# Designing a minibinder against a Chitinophaga lipid-binding hydrolase

The target is a lipid-binding hydrolase from Chitinophaga: MKKLAVLLFAVTAFTVACKKDDKNDTNPAAIGGSYTIEGKTYAADYAYWTGRDGLVITNKPQAPEYIENSVQISVDSLYFSDTFTYMGRSNINYDKKKNFFGSYVRYTASGVYGEGTEITNLSAGTLNVNRNNEIYTIKFNITVAGRPIQGTYVGRVEGKKYE

The starting binder: GVDVDLSADDFDDEDDREDFAYYHEAFQRIADEAERRMRAAGVSEAEIAQLLRDAKETFERNMRSGAYGLFDLFNRIQADALRLIAAQ

All structures and effects on binding here are computed, and none has been tested experimentally.

## N75→D

In the starting binder, our first template, N75 hydrogen-bonds to the backbone of target E65 and I67. Does N75→D improve binding?

Result: No, predicted binding is worse. The aspartate bonds to the backbone of target A63 instead. Asparagine's amide can donate hydrogen bonds, which a carboxylate cannot, and this loop probably needs a donor.

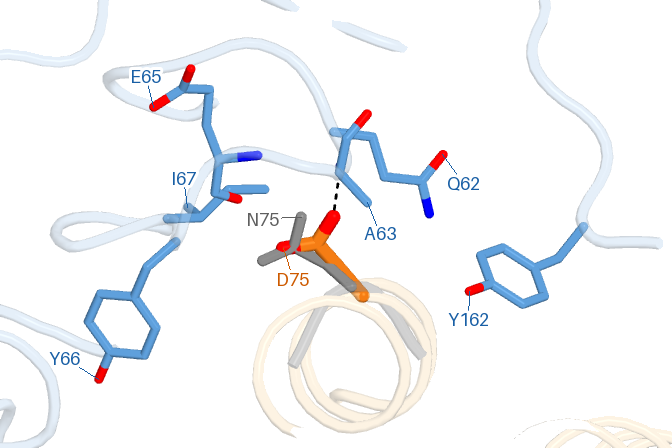
N75→D, with the old side chain gray, the new one orange, and target residues including A63, E65 and I67 blue. Dashes in these pictures mark polar contacts in a single prediction; the description keeps to bonds found in a majority of the models.

## A26→S + N75→E

Binder A26 rests against target Y162, while N75 holds the loop backbone. How does A26→S + N75→E alter recognition of the target?

Result: Predicted recognition worsens. Both new residues hydrogen-bond to target Y162, and E75 pairs with target K160, but the original backbone bonds disappear. The missing donor may again be responsible, though serine could contribute.

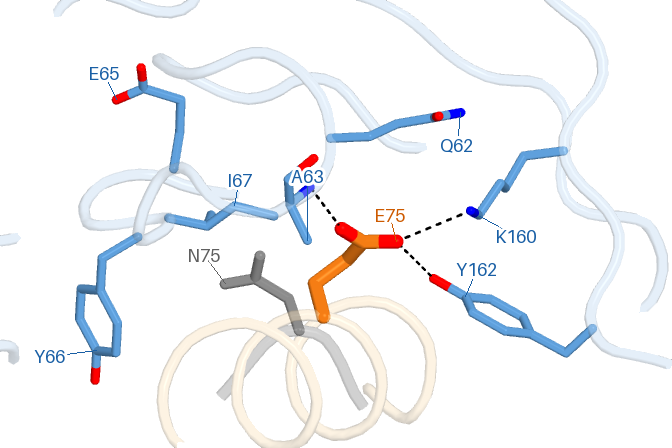
N75→E near target A63, I67, K160 and Y162.

## E18→M + R29→I + F74→L

Binder E18 grazes target R52, R29 grazes target Y162 and E163, and F74 lies against Y162. Compared with the template, does E18→M + R29→I + F74→L bind better?

Result: No, predicted binding declines sharply. The binder cannot be placed reliably, so no contacts explain the loss.

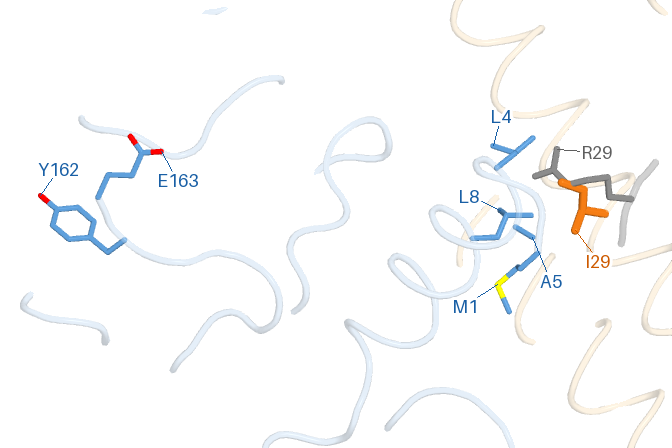
R29→I, with target L4, Y162 and E163.

## D72→L + Q78→T

Binder D72 hydrogen-bonds to target S70 and touches Y104; binder Q78 meets target A63. Does D72→L + Q78→T improve binding?

Result: Yes, predicted binding improves, and this candidate becomes the template. L72 nestles among target I67, S70, Y104 and R106, while T78 hardly reaches A63. The patch plausibly prefers a nonpolar side chain to a charge, although neither mutation is tried alone.

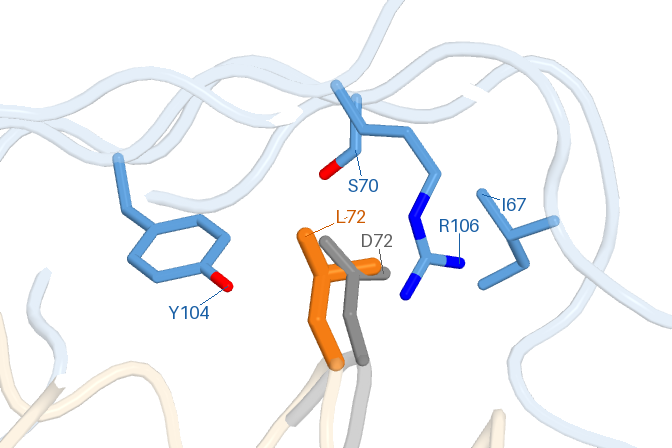
D72→L among target I67, S70, Y104 and R106.

## R29→K + G69→N + L72→Q

Binder R29 now bonds to the backbone of target Y162, G69 skims target D53, Q72 and Y104, and L72 fills its patch. How does R29→K + G69→N + L72→Q alter recognition?

Result: Modelled recognition worsens greatly. The binder shifts, K29 finds no stable partner, and N69's backbone bonds to target D53. The new glutamine bonds to target Q72 but retains only Y104 of leucine's neighbors. Lost packing and a crowded loop could both contribute.

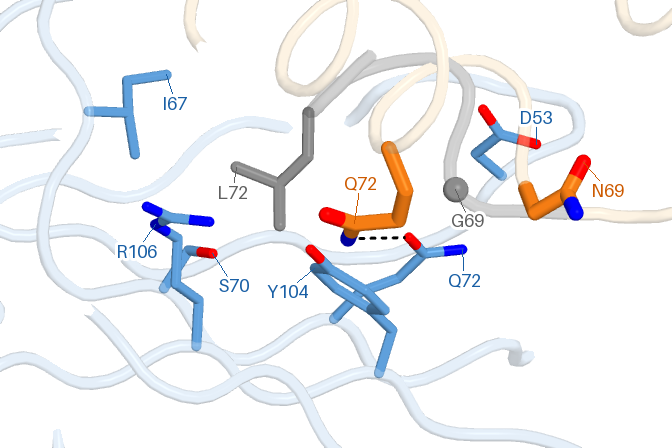
L72→Q + G69→N near target D53, Q72 and Y104.

## Y68→Q

In the loop before the binder's third helix, Y68 hydrogen-bonds to target R89. Does the Y68→Q version bind better than the template?

Result: Yes, predicted binding improves, and the mutation is kept. Q68 lies against target F101. Binder R61 gains bonds to target Y104 and E118, and binder S65 to target T120, so the smaller residue may let the second helix settle closer.

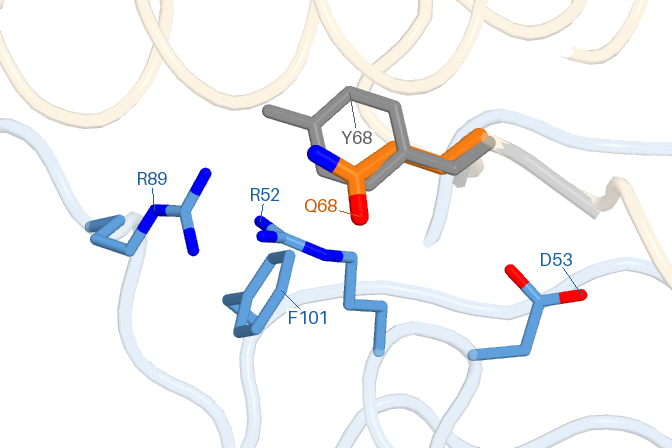
Y68→Q near target R89 and F101, with the old binder overlaid on the new pose.

## F71→A

On the binder's third helix, F71 sits among target Y48, T50, V56 and Q62. Does F71→A improve binding?

Result: No, predicted binding is far worse. Alanine touches only target T50 and D53, and the binder shifts. A methyl group is probably too small to fill the ring's space.

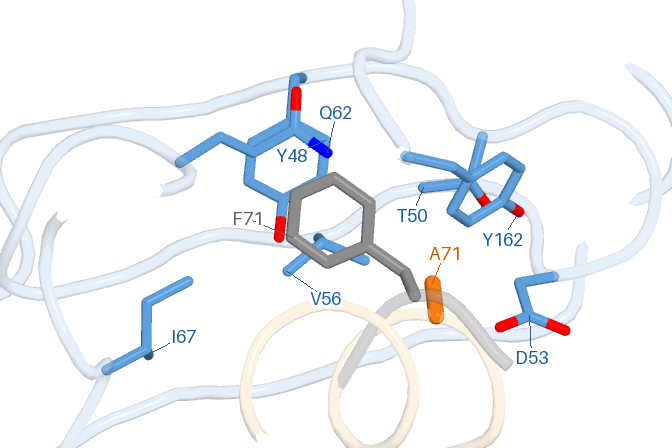
F71→A among target Y48, T50, V56 and Q62.

## G69→Y

The backbone of binder G69 bonds to target D53. How does G69→Y alter recognition?

Result: Predicted recognition is much poorer. Tyrosine keeps that bond and touches target Q72 and Y104, but the binder docks differently. This loop likely needs glycine's small size or flexibility.

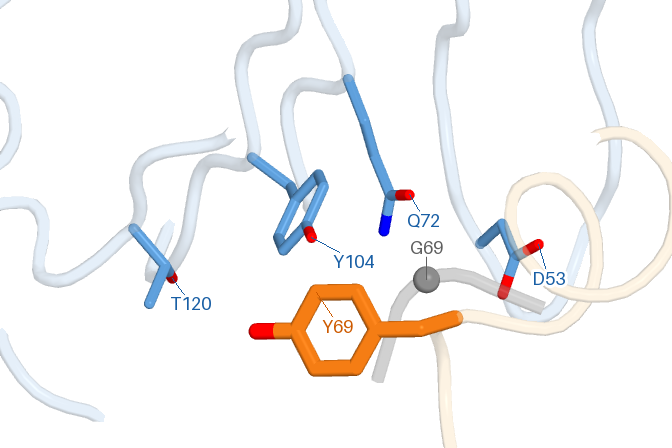
G69→Y beside target D53, Q72 and Y104.

## E33→W + F71→N + L72→V

Binder E33 brushes target L4, while F71 and L72 cover the patches around target V56 and Y104. Does E33→W + F71→N + L72→V improve on the template?

Result: No, predicted binding falls steeply. The binder shifts, and W33 makes no lasting contact. N71 bonds to target Y48 and D53, while V72 reaches only target Y104. Shrinking two neighboring anchors is the likely cost.

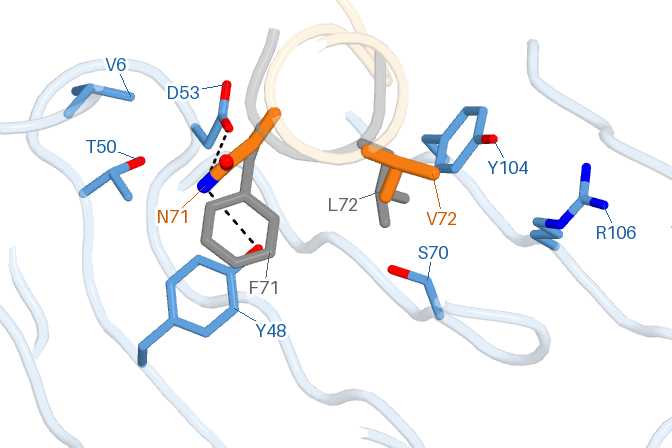
F71→N + L72→V near target Y48, D53 and Y104.

## S65→D

On the binder's second helix, S65 hydrogen-bonds to target T120. Does S65→D improve binding?

Result: Yes, modelled binding improves, and D65 joins the template. It keeps the bond and also rests against target T120 and N121, while binder R76 gains a salt bridge to target E118. A closer fit along this edge may explain the gain.

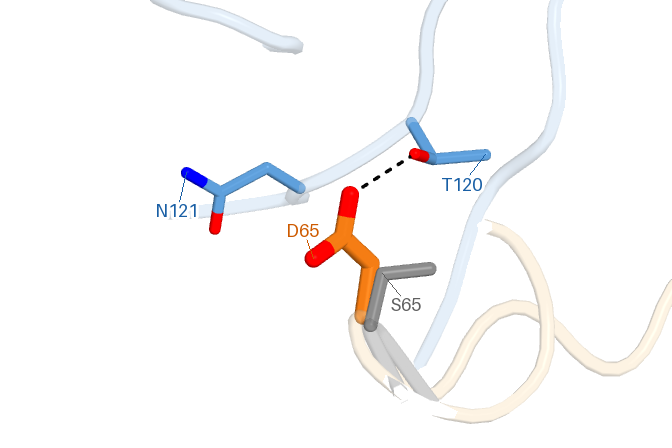
S65→D beside target T120 and N121.

## G69→L + L72→M + R76→N

Binder G69 bonds to target D53, L72 contacts target V56, S70 and Y104, and R76 meets target Y66 and E118. How does G69→L + L72→M + R76→N alter recognition?

Result: Predicted recognition worsens greatly. L69 and M72 both lean on target Y104, N76 cannot keep the salt bridge, and the shifted binder loses others to target R89. Replacing glycine might suffice to explain this, but the effects are not separated.

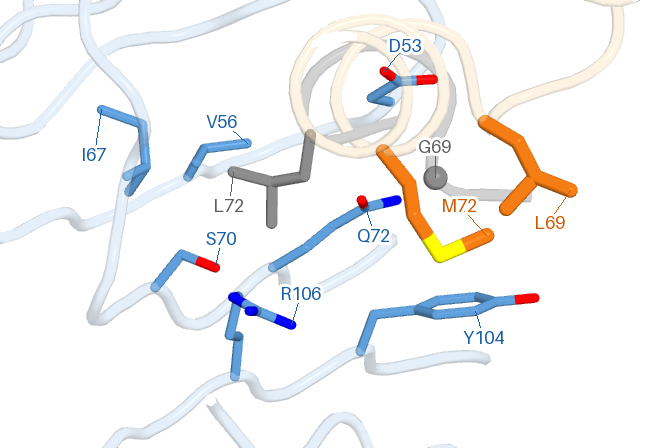
L72→M + G69→L near target D53, V56 and Y104.

## D16→E

On the binder's first helix, D16 forms a salt bridge with target R89. Does the D16→E version bind better than the template?

Result: No, predicted binding is on a par, and D16 stays. Glutamate scarcely contacts R89, but binder Q68 gains a bond to that arginine, perhaps compensating.

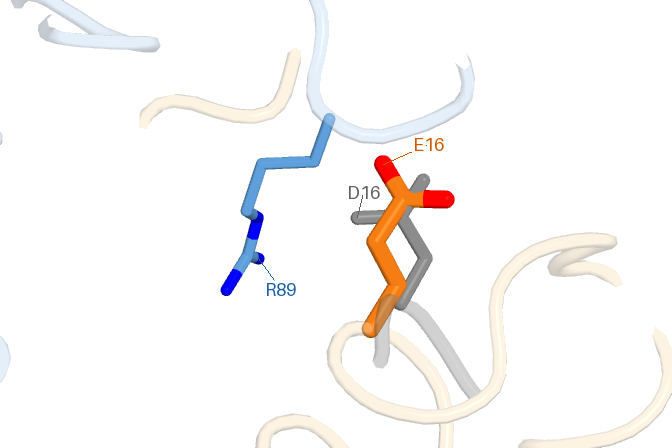
D16→E beside target R89.

## F71→H

Binder F71 still lies among target Y48, T50, V56 and Q62. Does F71→H improve binding?

Result: No, predicted binding is far worse. Histidine hydrogen-bonds to target D53 and S70 and touches V56 and Q72. In this setting, those polar contacts apparently do not repay the lost packing.

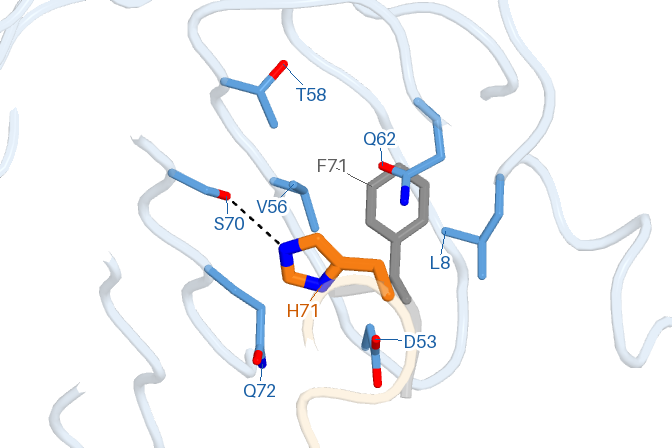
F71→H among target D53, V56, S70 and Q72.

## D13→E

Binder loop residue D13 touches target S90. How does D13→E alter recognition?

Result: Modelled recognition worsens. E13 has no steady partner, the binder shifts, and its second helix loses contacts with target Y104, E118 and T120. The local contacts do not explain these distant losses.

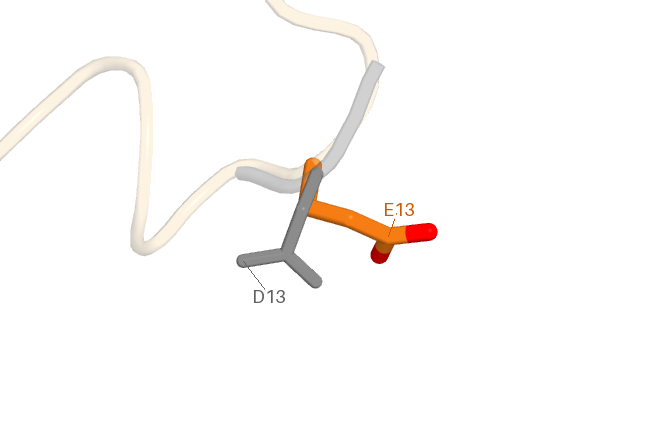
D13→E, with the old binder overlaid on the new pose and no target residue close enough to draw.

## F71→H + N75→H + T78→E

Binder F71 occupies the patch around target V56, N75 bonds to target E65, I67 and R106, and T78 grazes target A63 and P64. Does F71→H + N75→H + T78→E improve on the template?

Result: No, predicted binding is about level, and the template stands. In a shifted pose, H71 bonds to target S70, H75 to the backbone of target E65, and E78 rests on target A63. Binder Q68 gains contacts with target G102, S103 and Y104. The accompanying mutations seem to offset H71's cost, perhaps by reseating the binder.

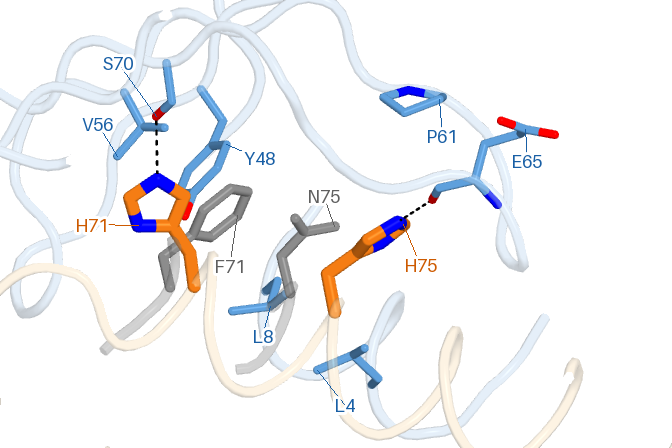
F71→H + N75→H near target V56, E65 and S70.

## N62→R + F71→H + T78→E

Binder N62 lies against target Y104, with F71 and T78 placed as before. Does N62→R + F71→H + T78→E improve binding?

Result: Yes, predicted binding improves, and all three are kept. R62 hydrogen-bonds to target Y104 and takes over binder R61's salt bridge to target E118. The pose shifts, with H71 bonding to target S70 and E78 only brushing target A63. Arginine's reach and charge plausibly help, but its effect is not isolated, and both candidates that tolerate H71 also carry E78.

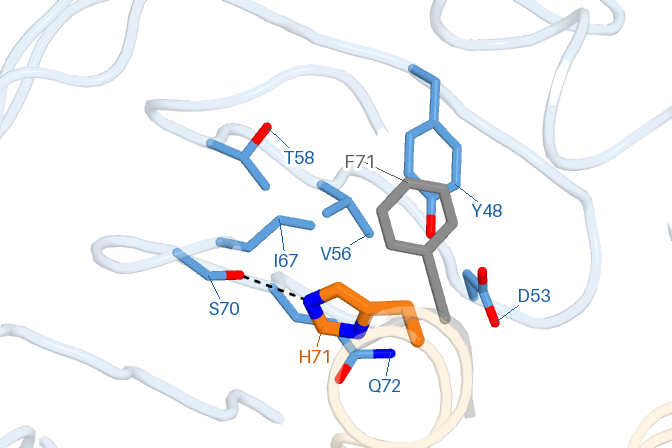
F71→H near target V56, S70 and Q72.

## What this target wants from a binder

The last candidate is the best overall, predicted to bind far better than the start, with a confidently modelled interface. It carries N62→R + S65→D + Y68→Q + F71→H + D72→L + Q78→E.

Its sequence: GVDVDLSADDFDDEDDREDFAYYHEAFQRIADEAERRMRAAGVSEAEIAQLLRDAKETFERRMRDGAQGLHLLFNRIEADALRLIAAQ

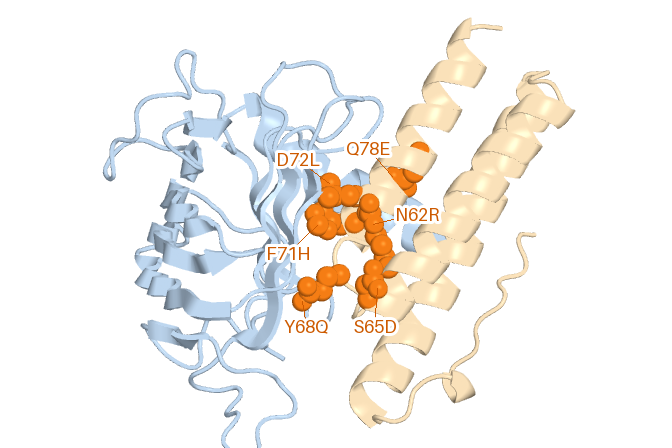
The final complex, with the target pale blue, the binder pale orange, and side chains that differ from the start as orange spheres.

At the center, the predictions favor glycine at binder position 69, leucine at 72 against target I67 and Y104, and a hydrogen-bond donor at 75 facing the target's loop backbone. Position 71 suits a ring: phenylalanine, or histidine when supported by other mutations.

Around this center, they favor glutamine at binder position 68, aspartate at 65 (although its contacts do not persist in the final pose) and, in combination, arginine at 62 reaching target E118. The first helix retains acidic D15, D16, E18 and D19 opposite target R52 and R89, with binder Y22 and Y23 against R52.

The predictions argue against bulk at binder position 69, small residues at 71 and acids at 75. They also caution against judging a mutation by its new hydrogen bonds, since its value depends on the packing it gives up and how the whole binder settles.